# Reading a minibinder interface on a Nocardia STAS domain protein

The target was a STAS domain-containing protein from Nocardia, and the sequence used may represent just one domain of it.

Target sequence: MSTHFAAYPAGRPADRDGPEHGERVDLSTMPGARIIQFAVSHPRGDVTLIVVAGEIDLCTAPRLRDMLLRAYGSRVSTMVVDLSPVTFFAAAGLTTLIEAQAAAEQAAGRMVLITTVRCVDRVIEITGLSTTFRRVGSLAAALAETATGCEAGV

The site was a largely helical surface with adjoining loops, where nonpolar side chains and threonines lay alongside charged residues. The binder was an 89-residue minibinder with four helices.

Starting binder sequence: GEPDKGLSLKEIEKQIRKLENLLKEAKDDPEKRRKLKAQLRFFKKLRKFAKSGSKEAEKLIKDFFNASNLEELEKAYEKFKKKGFKFDE

The predicted pose of the binder on its target:
């Protein structure tokens, strides 16, 4: 059995200050223009929002994978990945999203994508993966979906 | 920077094996199986194209995976279609 420490401190508020400054991708030392940045927040106690900015390609996809997998392990039931600030999303990013979705399901959680930019939607469309990912058009839509129907009656 | 590598045949086959194993584990979950089958179809089509013997197949796959904007993506996909390859059917 491969286990991370289950000893998270009860008061481990990785996102207590809201989004940290973007994950450290030092632009001054990177050759070329391969840029990816993240902002992590918790708009609801059971939801982690990860906002992704920049370009997703073969060079940056590993950083996206590492961020998504690490952020999910913090006991949230839903991970919302907002791809709206992405300037480009290459097909290499799909493999990363597939892995993140599998990790969410192993943890009995779920992953929802916010896809509002044509480059992201186009890659998903031409690869035939339109129904593979749960996609919504806004954070409000993502939060409404994860509230599980009963809220409308209350 | 570092050479931009496309998705190699070796990596495509690795993804196929991973997805096939996940599909076996999802035998009682029809929705998960449907999602996994779509992903598997995507990689199997890439594998078939890479093995077609086309002199350009590996380069076209690399160009598609490394496209850096929508215009380049559309151009790469048009080249795929000219070679008779479509992801969706």
């Amino acid at each position: 059995m491969s286990t991370h420490f289950a000893a998270y401190p009860a008061g481990r508020p990785a996102d207590r200050d809201g989004p940290e400054h973007g994950e450290r991708v030092d632009l001054s030392t990177m050759p070329g223009a391969r840029i990816i940045q993240f902002a992590v927040s918790h708009p609801r106690g059971d939801v982690t929002l990860i906002v992704v900015a920049g370009e997703i390609d073969l060079c940056t996809a590993p950083r996206l994978r590492d961020m998504l997998l690490r952020a999910y392990g913090s006991r949230v039931s839903t991970m919302v990945v907002d791809l709206s600030p992405v300037t480009f999303f290459a097909a290499a990013g799909l493999t990363t999203l597939i892995e993140a979705q599998a990790a969410a399901e192993q943890a009995a959680g779920r992953m929802v994508l916010i896809t509002t930019v044509r480059c992201v939607d186009r890659v998903i469309e031409i690869t035939g993966l339109s129904t593979t990912f749960r996609r919504v058009g806004s954070l409000a839509a993502a939060l409404a979906e994860t509230a599980t129907g009963c809220e409308a009656g209350v | 920077g570092e050479p931009d590598k496309g998705l190699s045949l070796k990596e495509i086959e690795k993804q196929i094996r991973k997805l096939e194993n996940l599909l076996k584990e999802a035998k009682d979950d029809p929705e998960k199986r449907r999602k996994l089958k779509a992903q598997l179809r995507f990689f199997k089509k890439l594998r078939k194209f890479a093995k077609s013997g086309s002199k350009e197949a590996e380069k076209l796959i690399k160009d598609f995976f490394n496209a850096s904007n929508l215009e380049e993506l559309e151009k790469a996909y048009e080249k795929f279609k000219k070679k008779g390859f479509k992801f969706d059917e």

A script chose the substitutions, and each variant was built on and compared with the incumbent, the best design up to that point. All structures and outcomes were computed, and none was checked by experiment. Target residues are labelled as such below; all others belong to the binder.

## 1. L70Q

L70, in helix 4, began by resting against target R118 and R122. Replacing it with glutamine was predicted to improve binding, and this variant became the incumbent. Q70 only grazed target F88, C119 and R122, while nearby L73 lost its packing against target R122 and I126. A polar amide may suit this arginine-bearing edge better than leucine, although the contacts alone did not explain the gain.

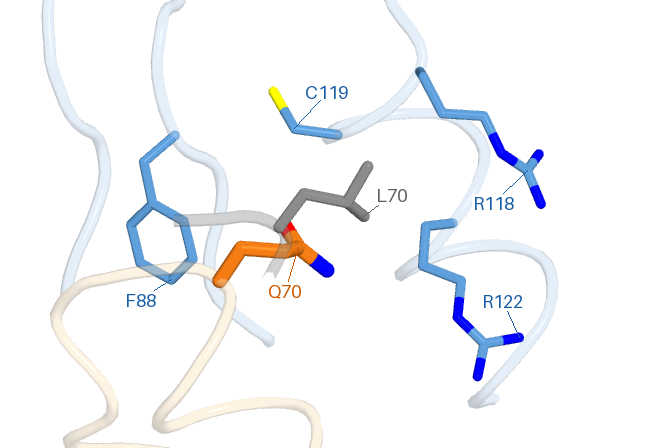
L70Q, with the old side chain in gray, the new one in orange, and target F88, R118, C119 and R122 in blue. Throughout, dashed lines are the polar contacts of just the one model drawn; only those that persist from model to model count as bonds in the text.

## 2. F64Y

The ring of F64, in helix 3, sat against target A91, I126 and T127, and tyrosine added a hydroxyl to its tip. The variant ranked far worse and was discarded. The model could no longer place the binder with confidence. Possibly this mostly nonpolar patch had no room for the hydroxyl, or no partner to repay the cost of burying it.

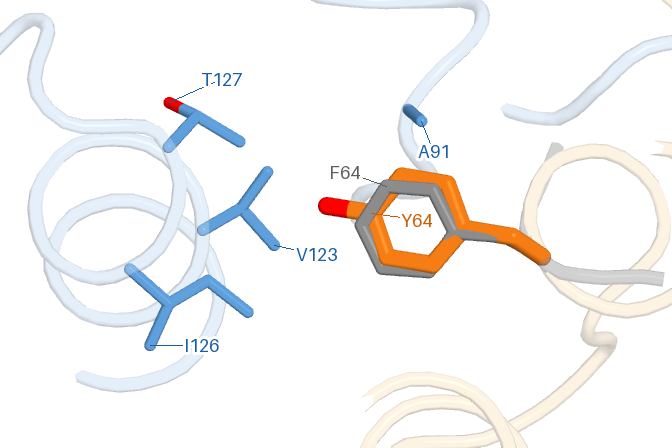
F64Y beside target A91, V123, I126 and T127.

## 3. K35L, F42I and L73I

In the incumbent's helix 2, K35 formed a salt bridge with target E105, and F42 lay against target T127 and L129. L73, in helix 4, contacted target F88 and V123. Substituting all three made the design much less likely to bind, by the model, so the incumbent stayed. No reliable pose emerged. The variant had lost a charge and gained two isoleucines, whose branching near the backbone restricts packing within helices, but this comparison could not apportion the blame.

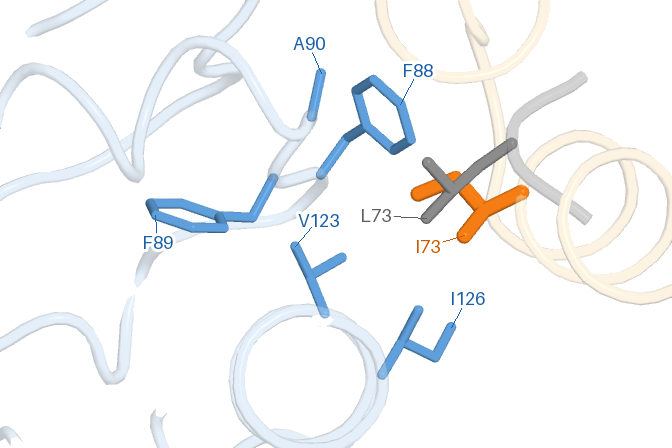
L73I with target F88, F89, A90, V123 and I126.

## 4. Q15R

Q15, in helix 1, had no consistent contact with the target. With arginine there, the variant scored above the incumbent and replaced it. R15 formed a salt bridge with target E99. The longer, positively charged side chain probably helped by reaching a carboxylate that glutamine had not engaged.

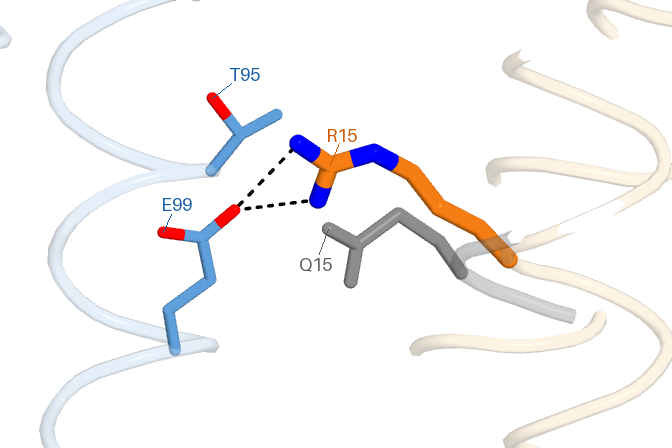
Q15R near target T95 and E99.

## 5. F42I

Here isoleucine replaced F42, the ring lying on target T127 and L129, with no accompanying change. This was expected to reduce affinity sharply and was not kept. The binder's placement again became uncertain. F42I could therefore have sufficed to cause the loss in variant 3, though that did not clear its companions. Both side chains are hydrophobic, so the likely problem was isoleucine's branched shape.

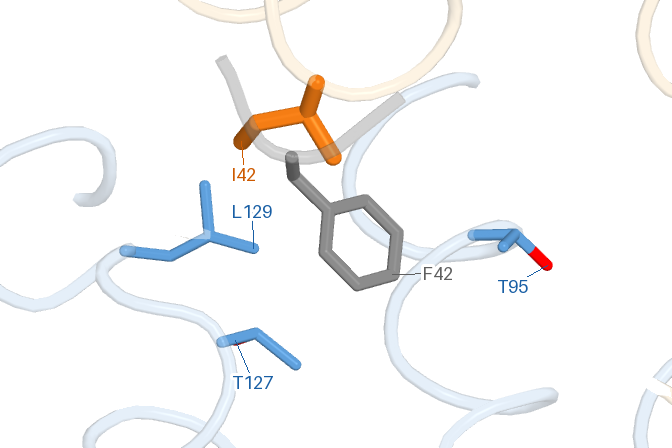
F42I alongside target T95, T127 and L129.

## 6. E2L, N69S and L73Q

Of the two loop residues changed, E2 made no lasting target contact and N69 brushed target F88. L73 was packed against target F88 and V123. The combination ranked worse and was dropped.

L2 remained unengaged, and S69 kept the light touch. Q73 still met target F88 and hydrogen bonded to the backbone of target F89 and A91, but no longer packed against target V123. Elsewhere, N66 gained contact with target L58. The new hydrogen bonds may not have repaid the cost of stripping water from an amide and losing nonpolar packing.

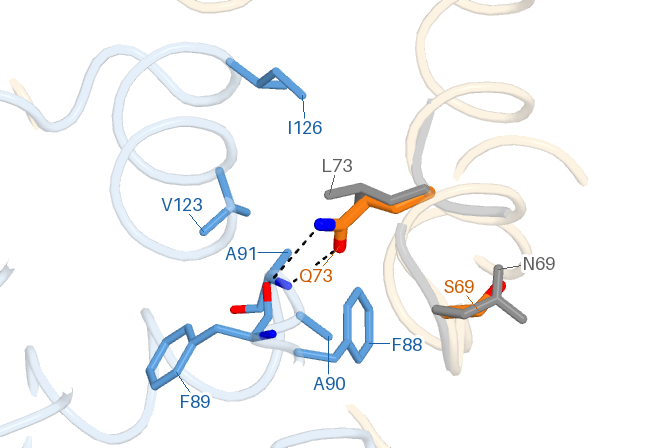
L73Q and N69S with target F88, F89, A90, A91, V123 and I126.

## 7. L19V, L22R and D88N

L19 and L22 in helix 1 and D88 in a loop all lacked steady contact with the target. Together, their substitutions were predicted to improve binding, and all three were carried forward.

R22 settled against target A102, N88 skimmed target E125, I126 and G128, and V19 stayed out of the interface. F43 also gained packing against target I98. Arginine's reach may have helped, as may removing a negative charge near target E125, but no substitution was tested separately.

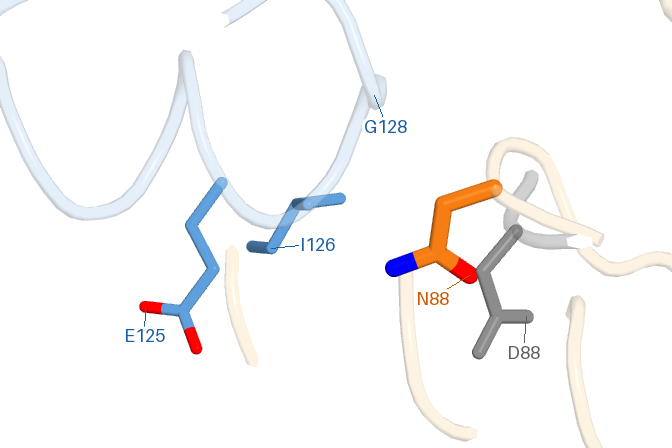
D88N next to target E125, I126 and G128.

## 8. A38D, F65I and Y77N

A38, in helix 2, lightly touched target G128, L129, T131 and T132. F65, in helix 3, covered target A91 and A92, and Y77, in helix 4, leaned on target I126. The triple variant scored far below the incumbent, which was retained.

D38 hydrogen bonded to target T131, N77 still contacted target I126, and I65 kept only target A92. Losing either aromatic ring, or bringing a charge close to the interface, could have been responsible.

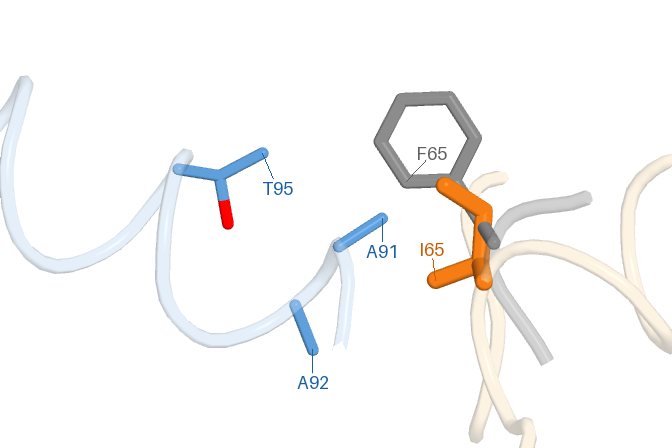
F65I in the triple variant, with target A91, A92 and T95.

## 9. F65I

This variant changed only F65, the ring spanning target A91 and A92. Isoleucine was predicted to impair binding severely and was rejected. As before, I65 reached target A92 but not target A91. This substitution was thus enough for a large loss, plausibly because a compact, branched side chain could not cover the alanines as a flat ring did. The separate effects of A38D and Y77N remained unknown.

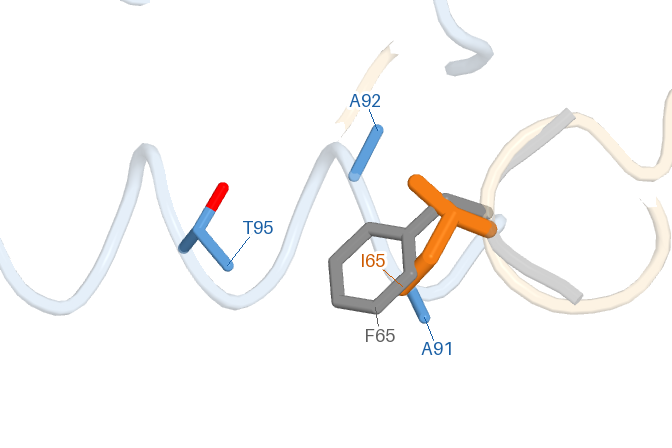
F65I alone, with target A91, A92 and T95.

## 10. N69S

The loop residue N69, in glancing contact with target F88, was shortened to serine. The variant ranked about level with the incumbent and did not displace it. S69 touched the same residue just as lightly, suggesting that either small polar side chain could serve at this peripheral position.

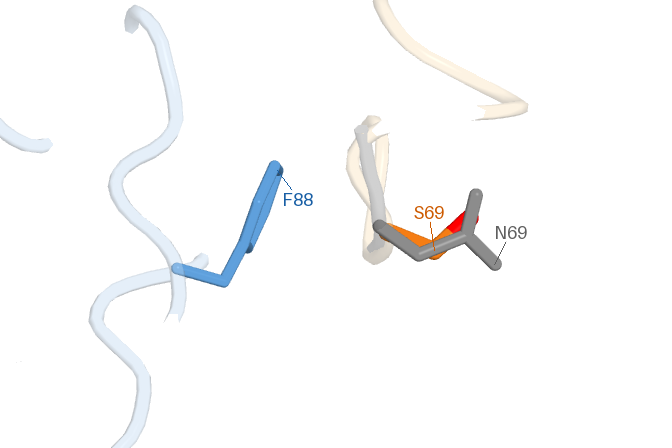
N69S beside target F88.

## 11. E2L

E2, in the N-terminal loop, had no stable partner on the target. Leucine left predicted binding essentially unchanged and was not adopted. L2 found no stable partner either. With E2L and N69S each about neutral, L73Q became the likeliest cause of the loss in variant 6, although that variant had been built on an earlier incumbent.

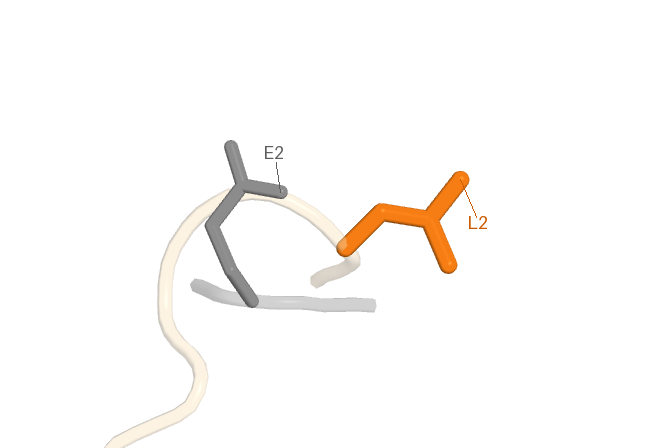
E2L, with the old binder laid onto the new pose and no target residue close enough to draw.

## 12. F65L

Leucine was next to replace F65 over target A91 and A92. By the model, this design was far less likely to bind, and phenylalanine stayed.

L65 packed against target A91 and made a backbone-to-backbone hydrogen bond with target A92. N66 gained packing with target L58, and Q70 with target F88, but R15 lost its salt bridge to target E99. These scattered changes suggested that the binder had shifted. Since neither aliphatic replacement matched phenylalanine, the broad ring probably helped to seat it.

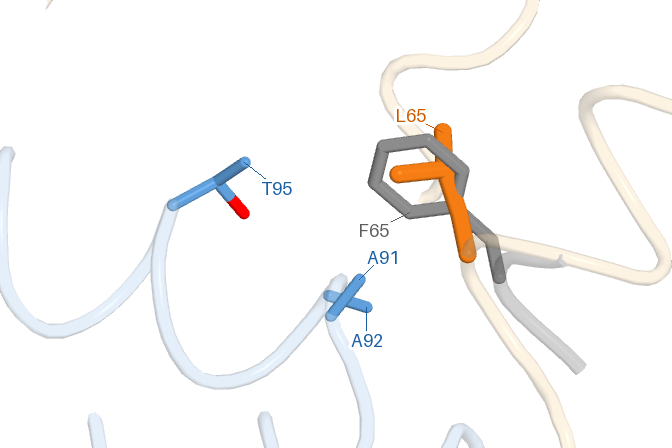
F65L against target A91, A92 and T95.

## 13. F42S

Serine removed the ring that F42 had laid on target T127 and L129. The variant scored below the incumbent and was set aside. S42 hydrogen bonded to the backbone of target T127 in place of the former packing. The loss was milder than isoleucine's had been against an earlier incumbent. Perhaps a small residue with a compensating hydrogen bond was easier to accommodate than a poorly shaped hydrophobic one.

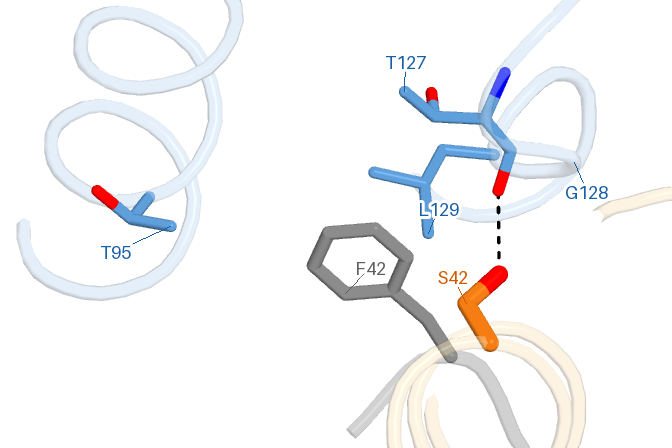
F42S with target T95, T127, G128 and L129.

## 14. A67H

A67, in the loop between helices 3 and 4, lay just within reach of target D57, F88 and A90. Histidine was expected to reduce affinity greatly, so alanine was kept.

H67 packed against target F88 and A90 and hydrogen bonded to the backbone of target F89. N66 picked up target L58, while L73 exchanged its contact with target F88 for one with target I126. The larger side chain may have crowded L73 out of place: added contacts can come at the expense of existing packing.

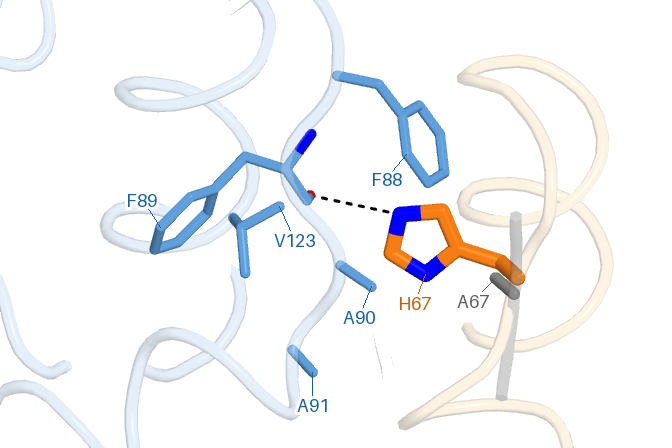
A67H among target F88, F89, A90, A91 and V123.

## 15. E2L, R34E and N69S

E2L and N69S returned with a charge reversal at R34, a helix 2 residue that grazed target T131. In the incumbent, E2 had no regular contact and N69 brushed target F88. The variant scored about the same, leaving the incumbent in place.

E34 and S69 preserved the light contacts, L2 now lay against target C59, and Q39 gained a hydrogen bond to target Q101. These additions apparently mattered little, though offsetting effects could not be excluded.

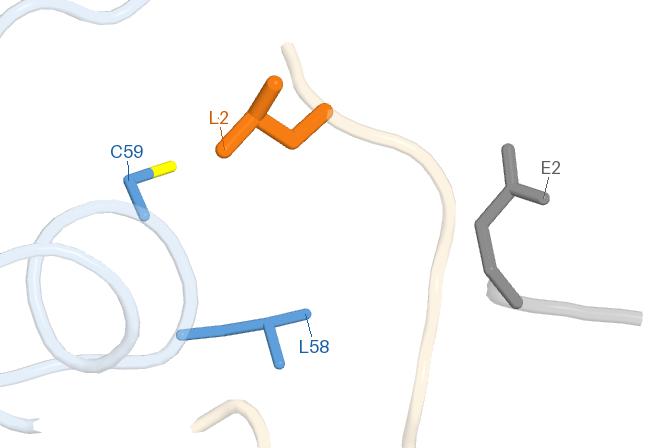
E2L near target L58 and C59, with the old binder laid onto the new pose.

## 16. K35R, Q70F and F87K

K35 by now met target T132 through packing and a backbone hydrogen bond. Q70 skimmed target F88, C119 and R122, and the loop residue F87 rested on target I126 and T127. With all three substituted, the design ranked far worse and was discarded.

R35 kept those contacts and added a salt bridge to target E105, but approached the like-charged target R134. Neither F70 nor K87 held a steady contact, and L73 lost target F88. Removing the ring of F87 was a plausible cause, but its effect was never isolated.

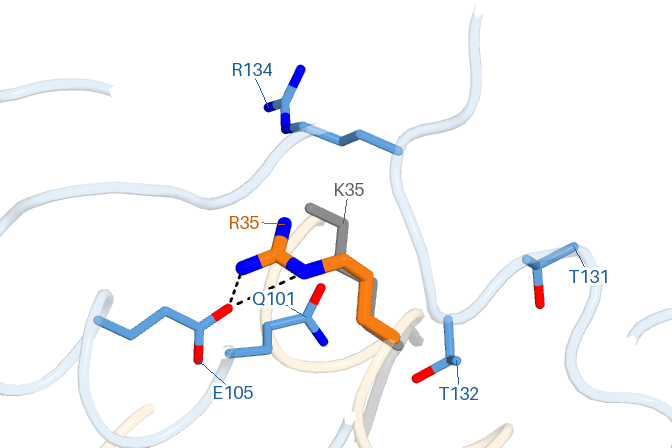
K35R with target Q101, E105, T131, T132 and R134.

## 17. F64H

Histidine put a smaller, more polar ring where F64 had contacted target A91, I126 and T127. The substitution was predicted to impair binding heavily, and the incumbent stood. As with tyrosine, the model found no dependable pose. Both replacements were aromatic and added polarity, suggesting that this patch preferred a nonpolar ring of phenylalanine's dimensions.

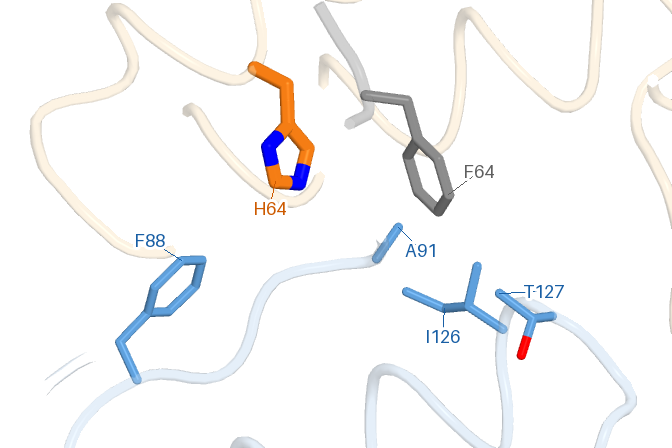
F64H laid onto the earlier design's pose, with target F88, A91, I126 and T127.

## The final design and what the target favored

The best design was variant 7, which carried Q15R, L19V, L22R, L70Q and D88N. It ranked far better than the start, and its interface was predicted with confidence.

Final binder sequence: GEPDKGLSLKEIEKRIRKVENRLKEAKDDPEKRRKLKAQLRFFKKLRKFAKSGSKEAEKLIKDFFNASNQEELEKAYEKFKKKGFKFNE

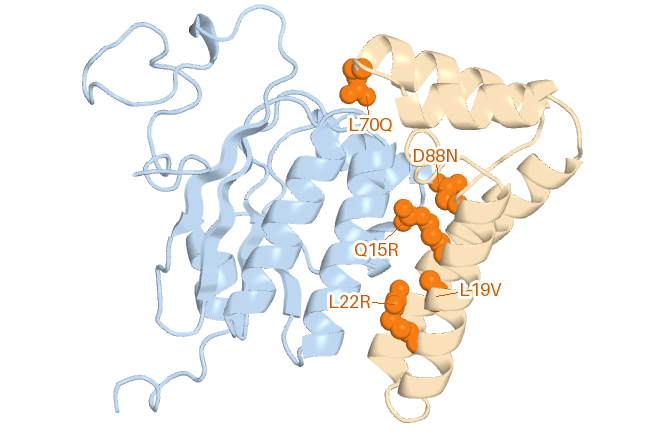
The whole final complex, with the target in pale blue, the binder in pale orange, and side chains that differ from the start as orange spheres.

The predictions favored a core of phenylalanines: F42 on target T127 and L129, F64 on target A91, I126 and T127, and F65 on target A91 and A92. Every replacement tried at these positions ranked worse. Less direct evidence supported nonpolar L73 against target F88 and V123. Y77 and F87 added aromatic packing around target I126, but were changed only in combinations. Q39 and F43 on target I98, K32 on target E105, and the salt bridge from E74 to target R122 were never varied.

Around that core, the predictions favored arginine at position 15 to pair with target E99, polar glutamine at 70, a small residue at 67, and V19, R22 and N88 as a group. Positions 2, 34 and 69 appeared tolerant of the changes tried. The models argued against polar rings at 64, branched aliphatic residues at 42 or 65, and bulk at 67, and against giving up well-fitted nonpolar packing for a new hydrogen bond.